The surface that the binder covered was a long, exposed loop and parts of the helices on either side of it, lined with many aspartates and glutamates. It belonged to a bacterial DNA starvation/stationary phase protection protein, and the binder was a helical miniprotein of 93 residues. Every structure and every effect on binding described here came from computation, not from experiment.

Target sequence: MAQTTTREANKENERTQKARLRTPTGFKEEEAKEIAKQLNGVLADCFTLYLKAKNFHWHLSGPHFRDYHLLFEEQAQEIFRMIDPLAERVRRVGSTTIRSIGDIVRLQKLDDNNADFVEAADMLEELIEDNQILLARLRDARSCCEEYEDVGSTSLLEEWIDQTEKRIWFLYETSRPHLSGGH

Starting binder: GPAPLNREENLARLDQVRRSAERQDSGILRRLARYVEEAIEEADTPEDFIRRIAARAEESLGPEDRRAFYRRLHRFFGADPDLAPPIQALIRQ

This is the structural model for those sequences.
């Protein structure tokens, strides 16, 4: 038997530990990796958008305070409810998911907003834009999952696509009193 | 005199803009990155930094596109208390 070096022993230990998180599935390892990559990307943006909606909820001011304060909280909670089902779906597909804030940062497509003051109208526009980016990401994830016949994932993604479209609709209609024309 | 630019922080924020432009395949963010990079090399003060970026936007963008551009500028740089006021002035105009 060939003698194992420390580096080779560490690699073998890593493979053994990773195998302990595998789930029996009908997916090949590479299929599960691609599905997980898409779902983890969506998950990272859910964390990001949840925090941004809460940030705007906390820092809101102005004449429409109560309406926007409640709307942003409602939407934040809806997005938060996606988080555990997303993460657990990745585990059911046979892969691993986000472990840290660092993972969120590496995977997020949305931008943070740390500005010292954001006007309420600008908060609405940013939330619309971010939900549109999330919507596109959800659609891409759905297409990937459909390619591999991952019906469990596409079912969840289709529901979340509809919810995201509803969030955009509410935000857009809320923003209309600020408009007398186009953009 | 005027507060000096925080070069290290501005370079870190430029890196954030560049990564976001690539992630989103965004022309407006690529333009922002370009103008910020130029301004980092040339500007002496926070006001000068923002003025130089705005001048480039006025040269190349129509009014509606400039507002969208300034909102992105604010998103990435508006946490800096020396940069936020001149950016907000651009947005309110």
């Amino acid at each position: 038997m060939a003698q194992t070096t420390t580096r080779e022993a560490n690699k073998e230990n890593e493979r053994t530990q990773k195998a302990r998180l595998r789930t029996p599935t009908g997916f090949k390892e590479e299929e599960a990796k691609e599905i997980a990559k898409q779902l983890n990307g969506v998950l990272a943006d859910c964390f990001t958008l949840y925090l941004k909606a809460k940030n705007f909820h906390w820092h809101l001011s102005g004449p429409h305070f109560r309406d926007y304060h409640l709307l942003f909280e409602e939407q934040a909670q809806e997005i938060f409810r996606m988080i555990d089902p997303l993460a657990e779906r990745v585990r059911r597909v046979g892969s691993t998911t986000i472990r840290s804030i660092g993972d969120i940062v590496r995977l997020q497509k949305l931008d943070d907003n740390n500005a010292d003051f954001v006007e309420a109208a600008d908060m609405l526009e940013e939330l619309i834009e971010d939900n549109q980016i999330l919507l596109a990401r959800l659609r891409d994830a759905r297409s990937c999952c459909e390619e591999y016949e991952d019906v469990g994932s596409t079912s969840l993604l289709e529901e979340w696509i509809d919810q995201t479209e509803k969030r955009i609709w509410f935000l857009y209609e809320t923003s209309r009193p600020h408009l007398s024309g186009g953009h | 005199g005027p507060a000096p630019l925080n070069r290290e922080e501005n370079l870190a924020r430029l890196d954030q803009v560049r990564r976001s432009a690539e992630r989103q395949d965004s022309g407006i963010l690529r333009r922002l990155a370009r103008y910020v990079e130029e301004a980092i090399e040339e500007a002496d003060t926070p006001e000068d930094f923002i003025r130089r970026i705005a001048a480039r936007a006025e040269e190349s963008l129509g009014p509606e596109d400039r507002r969208a551009f300034y909102r992105r500028l604010h998103r990435f740089f508006g946490a800096d208390p020396d940069l936020a006021p001149p950016i907000q002035a651009l947005i309110r105009q």

In the starting model, the binder's first helix lay against the target's loop from Gln108 to Asp111. Its fourth helix faced the target's helical Asp122, Glu125, Glu126 and Glu129 and, with the residues just beyond it, met the loop again as far as Val118. Each step was compared with the template, the best design up to that point.

The first step changed glutamate 64 to aspartate, in the fourth helix. Versus the template, the variant was predicted to be about as good a binder. Neither side chain kept steady contact with the target, and the shorter one carried the same charge. The template was retained.

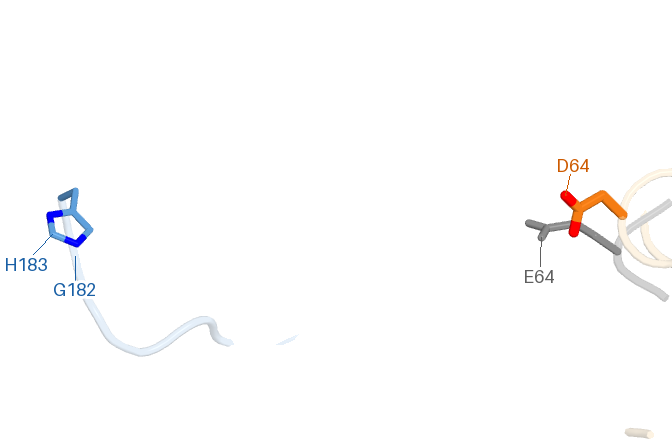
Glutamate 64 to aspartate near the target's Gly182 and His183, with the old side chain gray, the new one orange and target residues blue. Dashes in these pictures mark polar contacts in a single prediction; only those that persist from model to model count as bonds in the text.

Arginine 72 to tryptophan and arginine 75 to glutamine followed, in the same helix. As a result, computed affinity fell sharply. Both arginines had formed salt bridges with the target's Glu129, and Arg75 had also paired with Glu126 and rested against Asn113. The variant could not be placed reliably on the target. Removing positive charge opposite these acids was a likely cause, though neither change was tried alone.

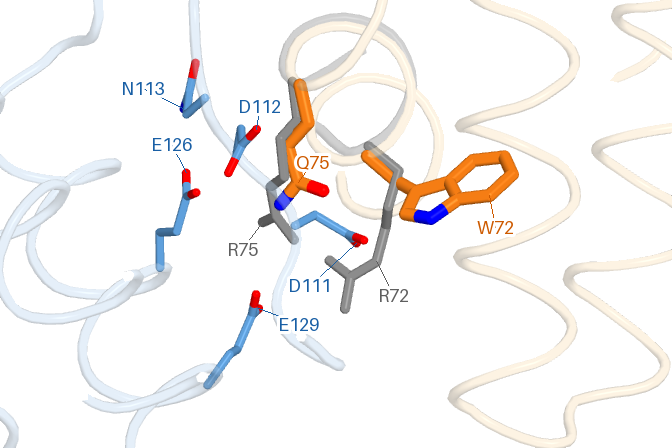
Arginine 72 to tryptophan and arginine 75 to glutamine, laid onto the template's pose beside the target's Asn113, Glu126 and Glu129.

Glutamine 24 to leucine, in the first helix, was an affinity-reducing change in the modelled complex. The amide had hydrogen-bonded to the target's Asp111 and the backbone of Lys109. Leucine lay against Lys109 and Ile133 but could make no such bonds, and nonpolar contact was apparently a poor substitute. A new salt bridge from the binder's Arg67 to the target's Glu125 did not make up the difference.

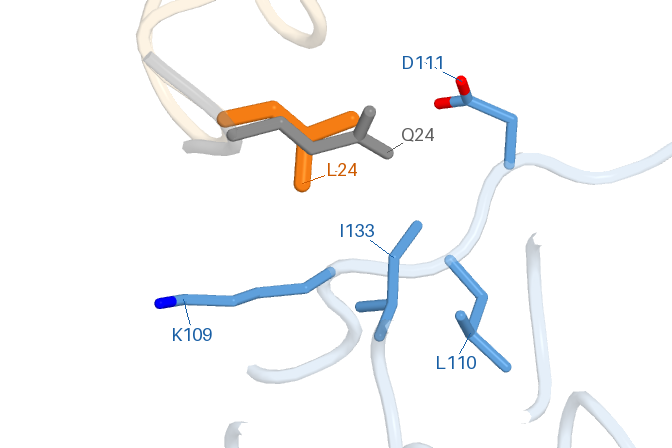
Glutamine 24 to leucine among the target's Lys109, Asp111 and Ile133.

The next step combined glutamate 64 to lysine with tyrosine 70 to arginine, both in the fourth helix. The variant was predicted to be the stronger binder, and it became the template. Neither position touched the target steadily, before or after. Elsewhere, the binder's Arg75 gained a salt bridge to the target's Asp111, and its Gln88 a hydrogen bond to Asp116. The pair made the binder more positive, which may have favored an acidic surface even from a distance, but their separate contributions were unknown.

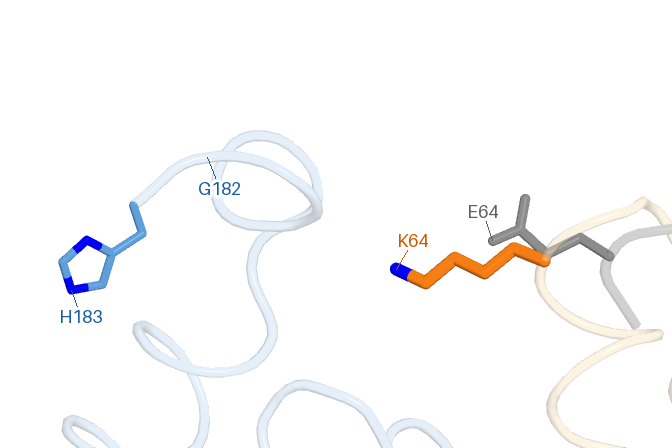
Glutamate 64 to lysine near the target's Gly182 and His183.

With histidine 74 changed to asparagine, further along that helix, predicted affinity increased, and the change was carried forward. Histidine had rested on the target's Ala115 and Val118 and hydrogen-bonded to the backbone of Phe117. Asparagine kept only the hydrogen bond. Meanwhile, the binder's Arg67 paired with the target's Asp122, Arg75 settled against Asp111, and Gln88 lay against Phe117 while losing its bond to Asp116. The smaller side chain may have let its neighbors seat better.

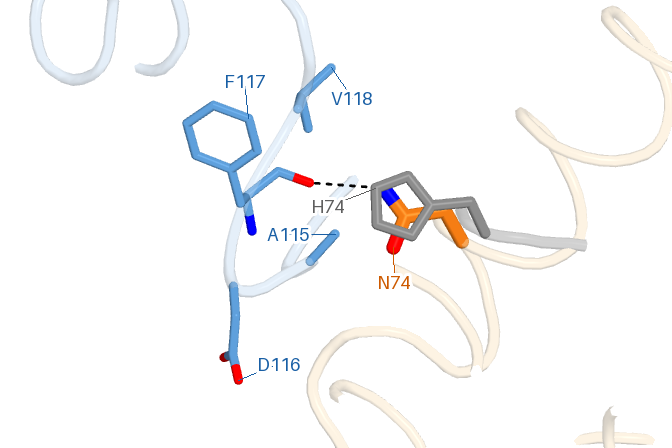
Histidine 74 to asparagine beside the target's Ala115, Phe117 and Val118.

Arginine 71 to threonine with arginine 72 to asparagine, also in the fourth helix, was strongly affinity-reducing in the model. In the template, both arginines paired with the target's Glu129, and Arg71 also stretched across Asp122 and Glu125. Threonine only grazed Asp122 and Glu126, and asparagine made no lasting contact. Short, neutral side chains seemed to lack both the reach and the charge for this surface.

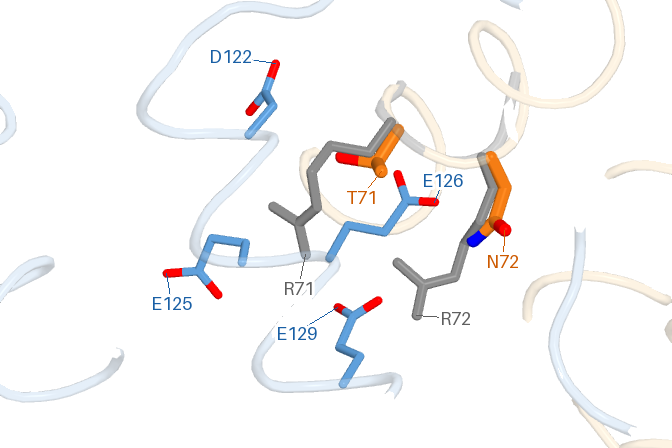
Arginine 71 to threonine and arginine 72 to asparagine opposite the target's Asp122, Glu125, Glu126 and Glu129.

Isoleucine 50 to valine, in the third helix, gave a binder expected to be about as good as the template. Both residues lay away from the target, so trimming a methyl group had little to disturb at the interface. The binder's Ala84 came to rest on the target's Asp116, without evident benefit, and the change was not kept.

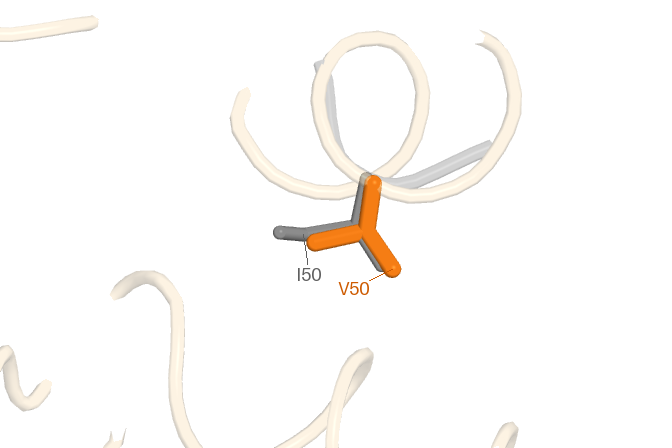
Isoleucine 50 to valine, with no target residue close enough to be drawn.

When arginine 72 to glutamate was paired with glutamine 88 to asparagine, in the fifth helix, computed affinity decreased greatly. The former replaced a salt bridge to the target's Glu129 with two neighboring negative charges. The latter gave up a backbone hydrogen bond and close contact with the target's Phe117, leaving only a glancing touch there and at Asp116. The binder's Arg23 and Gln24 lost hydrogen bonds too. Repulsion was a plausible cause, but could not be separated from the shortening at position 88.

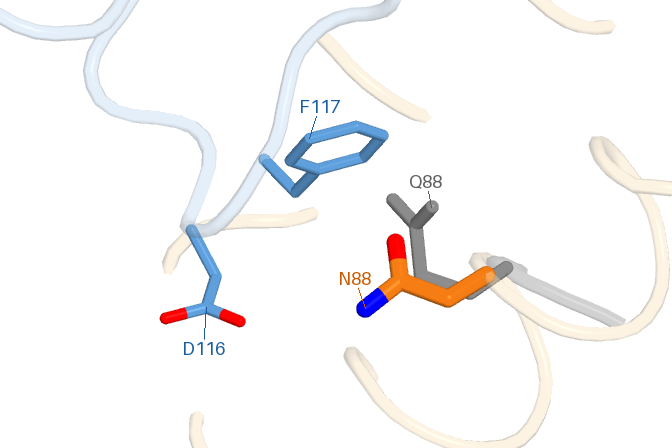
Glutamine 88 to asparagine beside the target's Asp116 and Phe117.

Arginine 71 to glutamate together with phenylalanine 76 to isoleucine, both in the fourth helix, was predicted to reduce affinity severely. Arginine had lain among the target's Asp122, Glu125 and Glu129, and the phenyl ring against Asp111. No dependable arrangement of the complex emerged for the variant. An acid would probably have been repelled from the arginine's place, and the loss of the ring may have added to the cost.

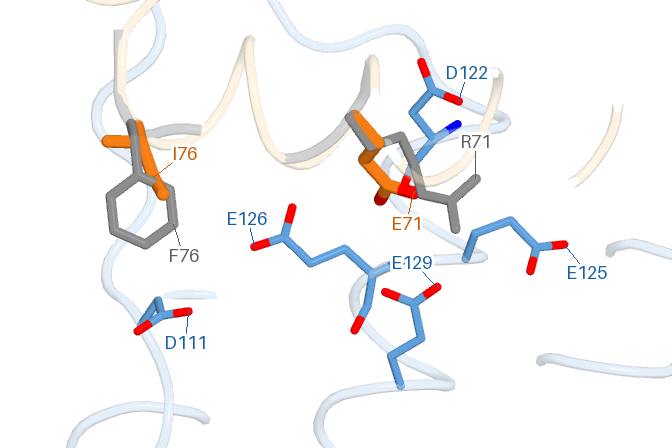
Arginine 71 to glutamate and phenylalanine 76 to isoleucine, laid onto the template's pose near the target's Asp111, Asp122, Glu125 and Glu129.

Glycine 78 to histidine, in the loop after the fourth helix, came with alanine 84 to histidine, in the fifth. Versus the template, this was a far weaker binder by prediction. Glycine had made a backbone-to-backbone hydrogen bond with the target's Asp116, whereas His78 lay against Asn114 and Ala115 and bonded to the Ala115 backbone. His84 lost alanine's faint contact with Asp116. The binder's Asn74 also let go of the target's Phe117, suggesting that the added bulk had shifted the fit between the chains.

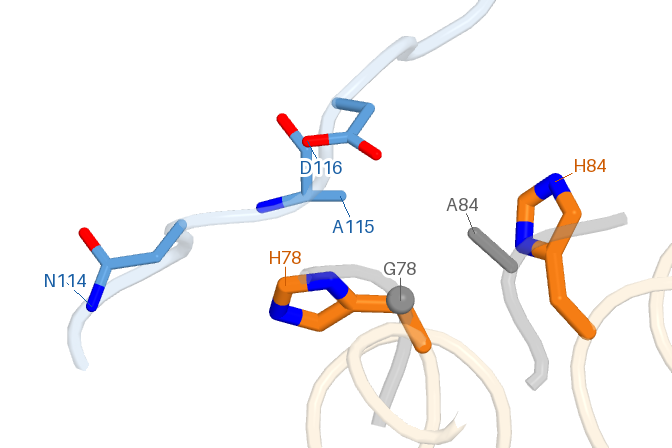
Glycine 78 to histidine and alanine 84 to histidine along the target's Asn114, Ala115 and Asp116.

As a result of phenylalanine 76 to tyrosine, made alone, modelled affinity decreased. The ring still lay against the target's Asp111, and the new hydroxyl hydrogen-bonded to it, while the binder's Arg23 lost its bond to the target's Lys109 backbone. These contacts did not clearly explain the result, though a hydroxyl must shed water to enter an interface and a new bond may not repay that cost.

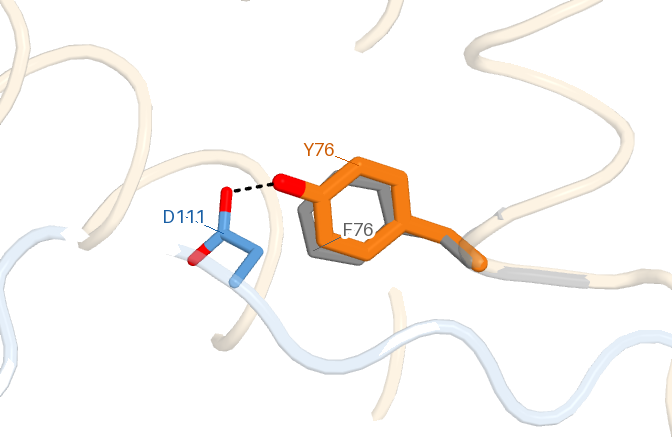
Phenylalanine 76 to tyrosine at the target's Asp111.

Leucine 29 to histidine, in the second helix, with isoleucine 91 to leucine, in the fifth, was affinity-enhancing in the model and supplied the new template. Leu29 had only brushed the target's Asp111, whereas histidine hydrogen-bonded to it. Position 91 stayed marginal, skimming the target's Glu119 and Asp122 before and only Asp122 after. The binder's Arg23 gave up its salt bridge to Asp111 and its bond to the Lys109 backbone, and gained one to the target's Val105 backbone. A polar partner for the aspartate was a reasonable explanation, although the histidine was never tested alone.

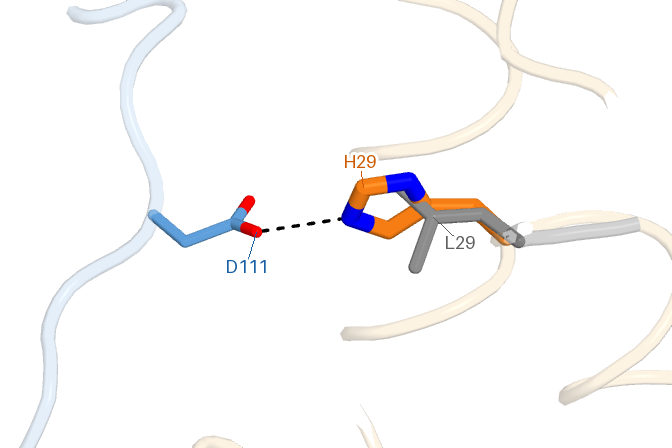
Leucine 29 to histidine at the target's Asp111.

Serine 20 to alanine, in the first helix, was joined by glycine 78 to asparagine. The variant was predicted to be much the weaker binder. Alanine lacked the hydroxyl that had bonded to the target's Asp111. Asn78 pressed on the target's Ala115 and still bonded to the Asp116 backbone, but the binder's Asn74 and Ala79 lost their holds on Phe117 and Asn114. The binder's Arg23 also traded its Val105 bond for the Asp111 salt bridge. Either the missing hydroxyl or crowding at position 78 could have been responsible.

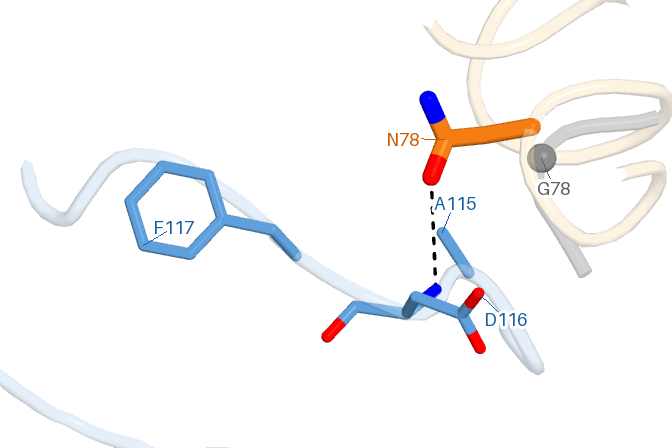
Glycine 78 to asparagine beside the target's Ala115, Asp116 and Phe117.

After glutamine 88 was changed to phenylalanine, computed affinity roughly held, and the template stayed. The new ring lay against the target's Phe117, as glutamine had, but could not hydrogen-bond to its backbone. Aromatic contact, or a new salt bridge from the binder's Arg67 to the target's Glu119, may have offset that loss.

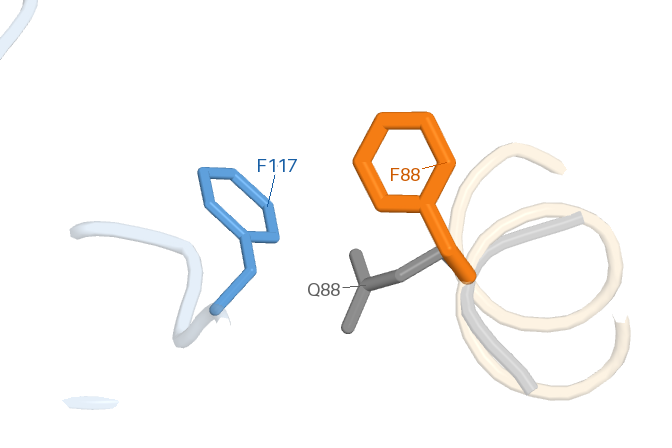
Glutamine 88 to phenylalanine against the target's Phe117.

Arginine 23 to tyrosine, in the first helix, with arginine 71 to phenylalanine was heavily affinity-reducing in the modelled complex. Arg23 had lain along the target's Gln108 and Lys109 and bonded to the backbone of Val105 and Gln108. Tyrosine made no steady contact, and the neighboring Gln24 lost its hydrogen bonds. Phe71 still covered the target's Asp122 and Glu125 but had no charge for Glu129. Aromatic bulk apparently could not replace this pair of arginines, despite new contacts nearby.

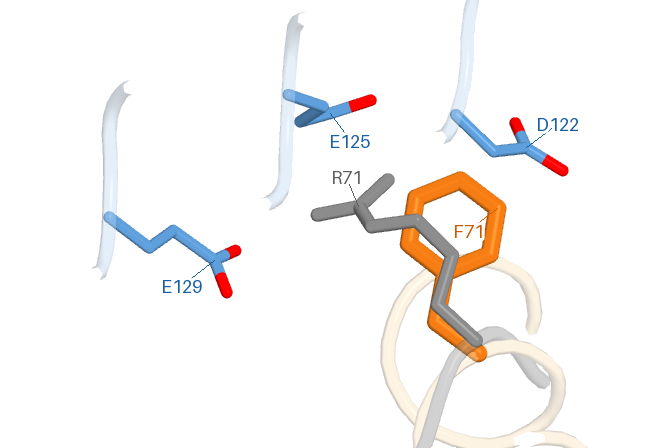
Arginine 71 to phenylalanine opposite the target's Asp122, Glu125 and Glu129.

Arginine 71 to leucine with phenylalanine 76 to isoleucine gave a binder expected to be far weaker than the template. Leucine kept the contact with the target's Asp122 and Glu125 but not the salt bridge to Glu129, and isoleucine no longer reached Asp111. Filling the arginine's space without its charge seemed insufficient, though the lost ring may have shared the blame.

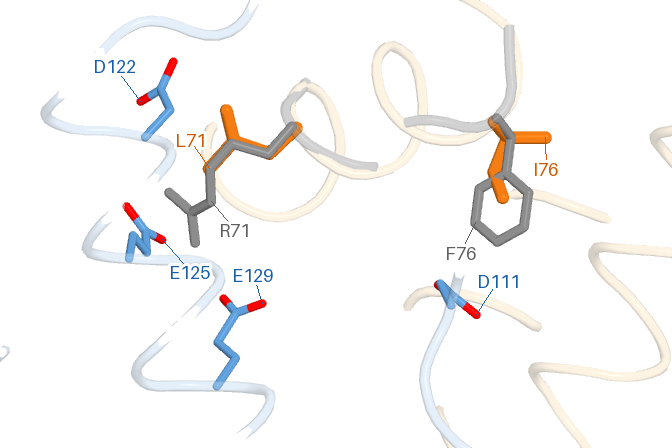
Arginine 71 to leucine and phenylalanine 76 to isoleucine near the target's Asp111, Asp122, Glu125 and Glu129.

The best design overall thus carried leucine 29 to histidine, glutamate 64 to lysine, tyrosine 70 to arginine, histidine 74 to asparagine and isoleucine 91 to leucine. It was predicted to bind far better than the starting design, and its interface was modelled with confidence.

Final binder: GPAPLNREENLARLDQVRRSAERQDSGIHRRLARYVEEAIEEADTPEDFIRRIAARAEESLGPKDRRAFRRRLNRFFGADPDLAPPIQALLRQ

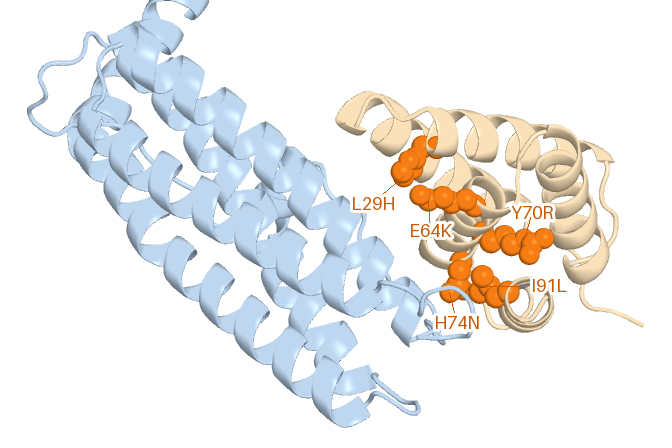
The whole final complex, with the target pale blue, the binder pale orange and the side chains that differ from the start as orange spheres.

The predictions favored long, positive side chains facing the target's Asp122, Glu126 and Glu129, supplied by the binder's Arg67, Arg71, Arg72 and Arg75, with further positive charge nearby at positions 64 and 70. Around the target's Asp111, they favored hydrogen-bond donors at binder positions 20, 24 and 29, and phenylalanine at 76. The target's exposed backbone was best met by the binder's Arg23 at Val105 and Gln108, a compact Asn74 at Phe117, and Gly78 at Asp116. Binder position 88 accepted either glutamine or phenylalanine against the target's Phe117.

The predictions disfavored leucine at binder position 24 and tyrosine at 76. They also went against every variant that replaced an interface arginine with a neutral or acidic residue, or put a side chain on Gly78, although those changes always came in pairs and their individual costs remained inferred.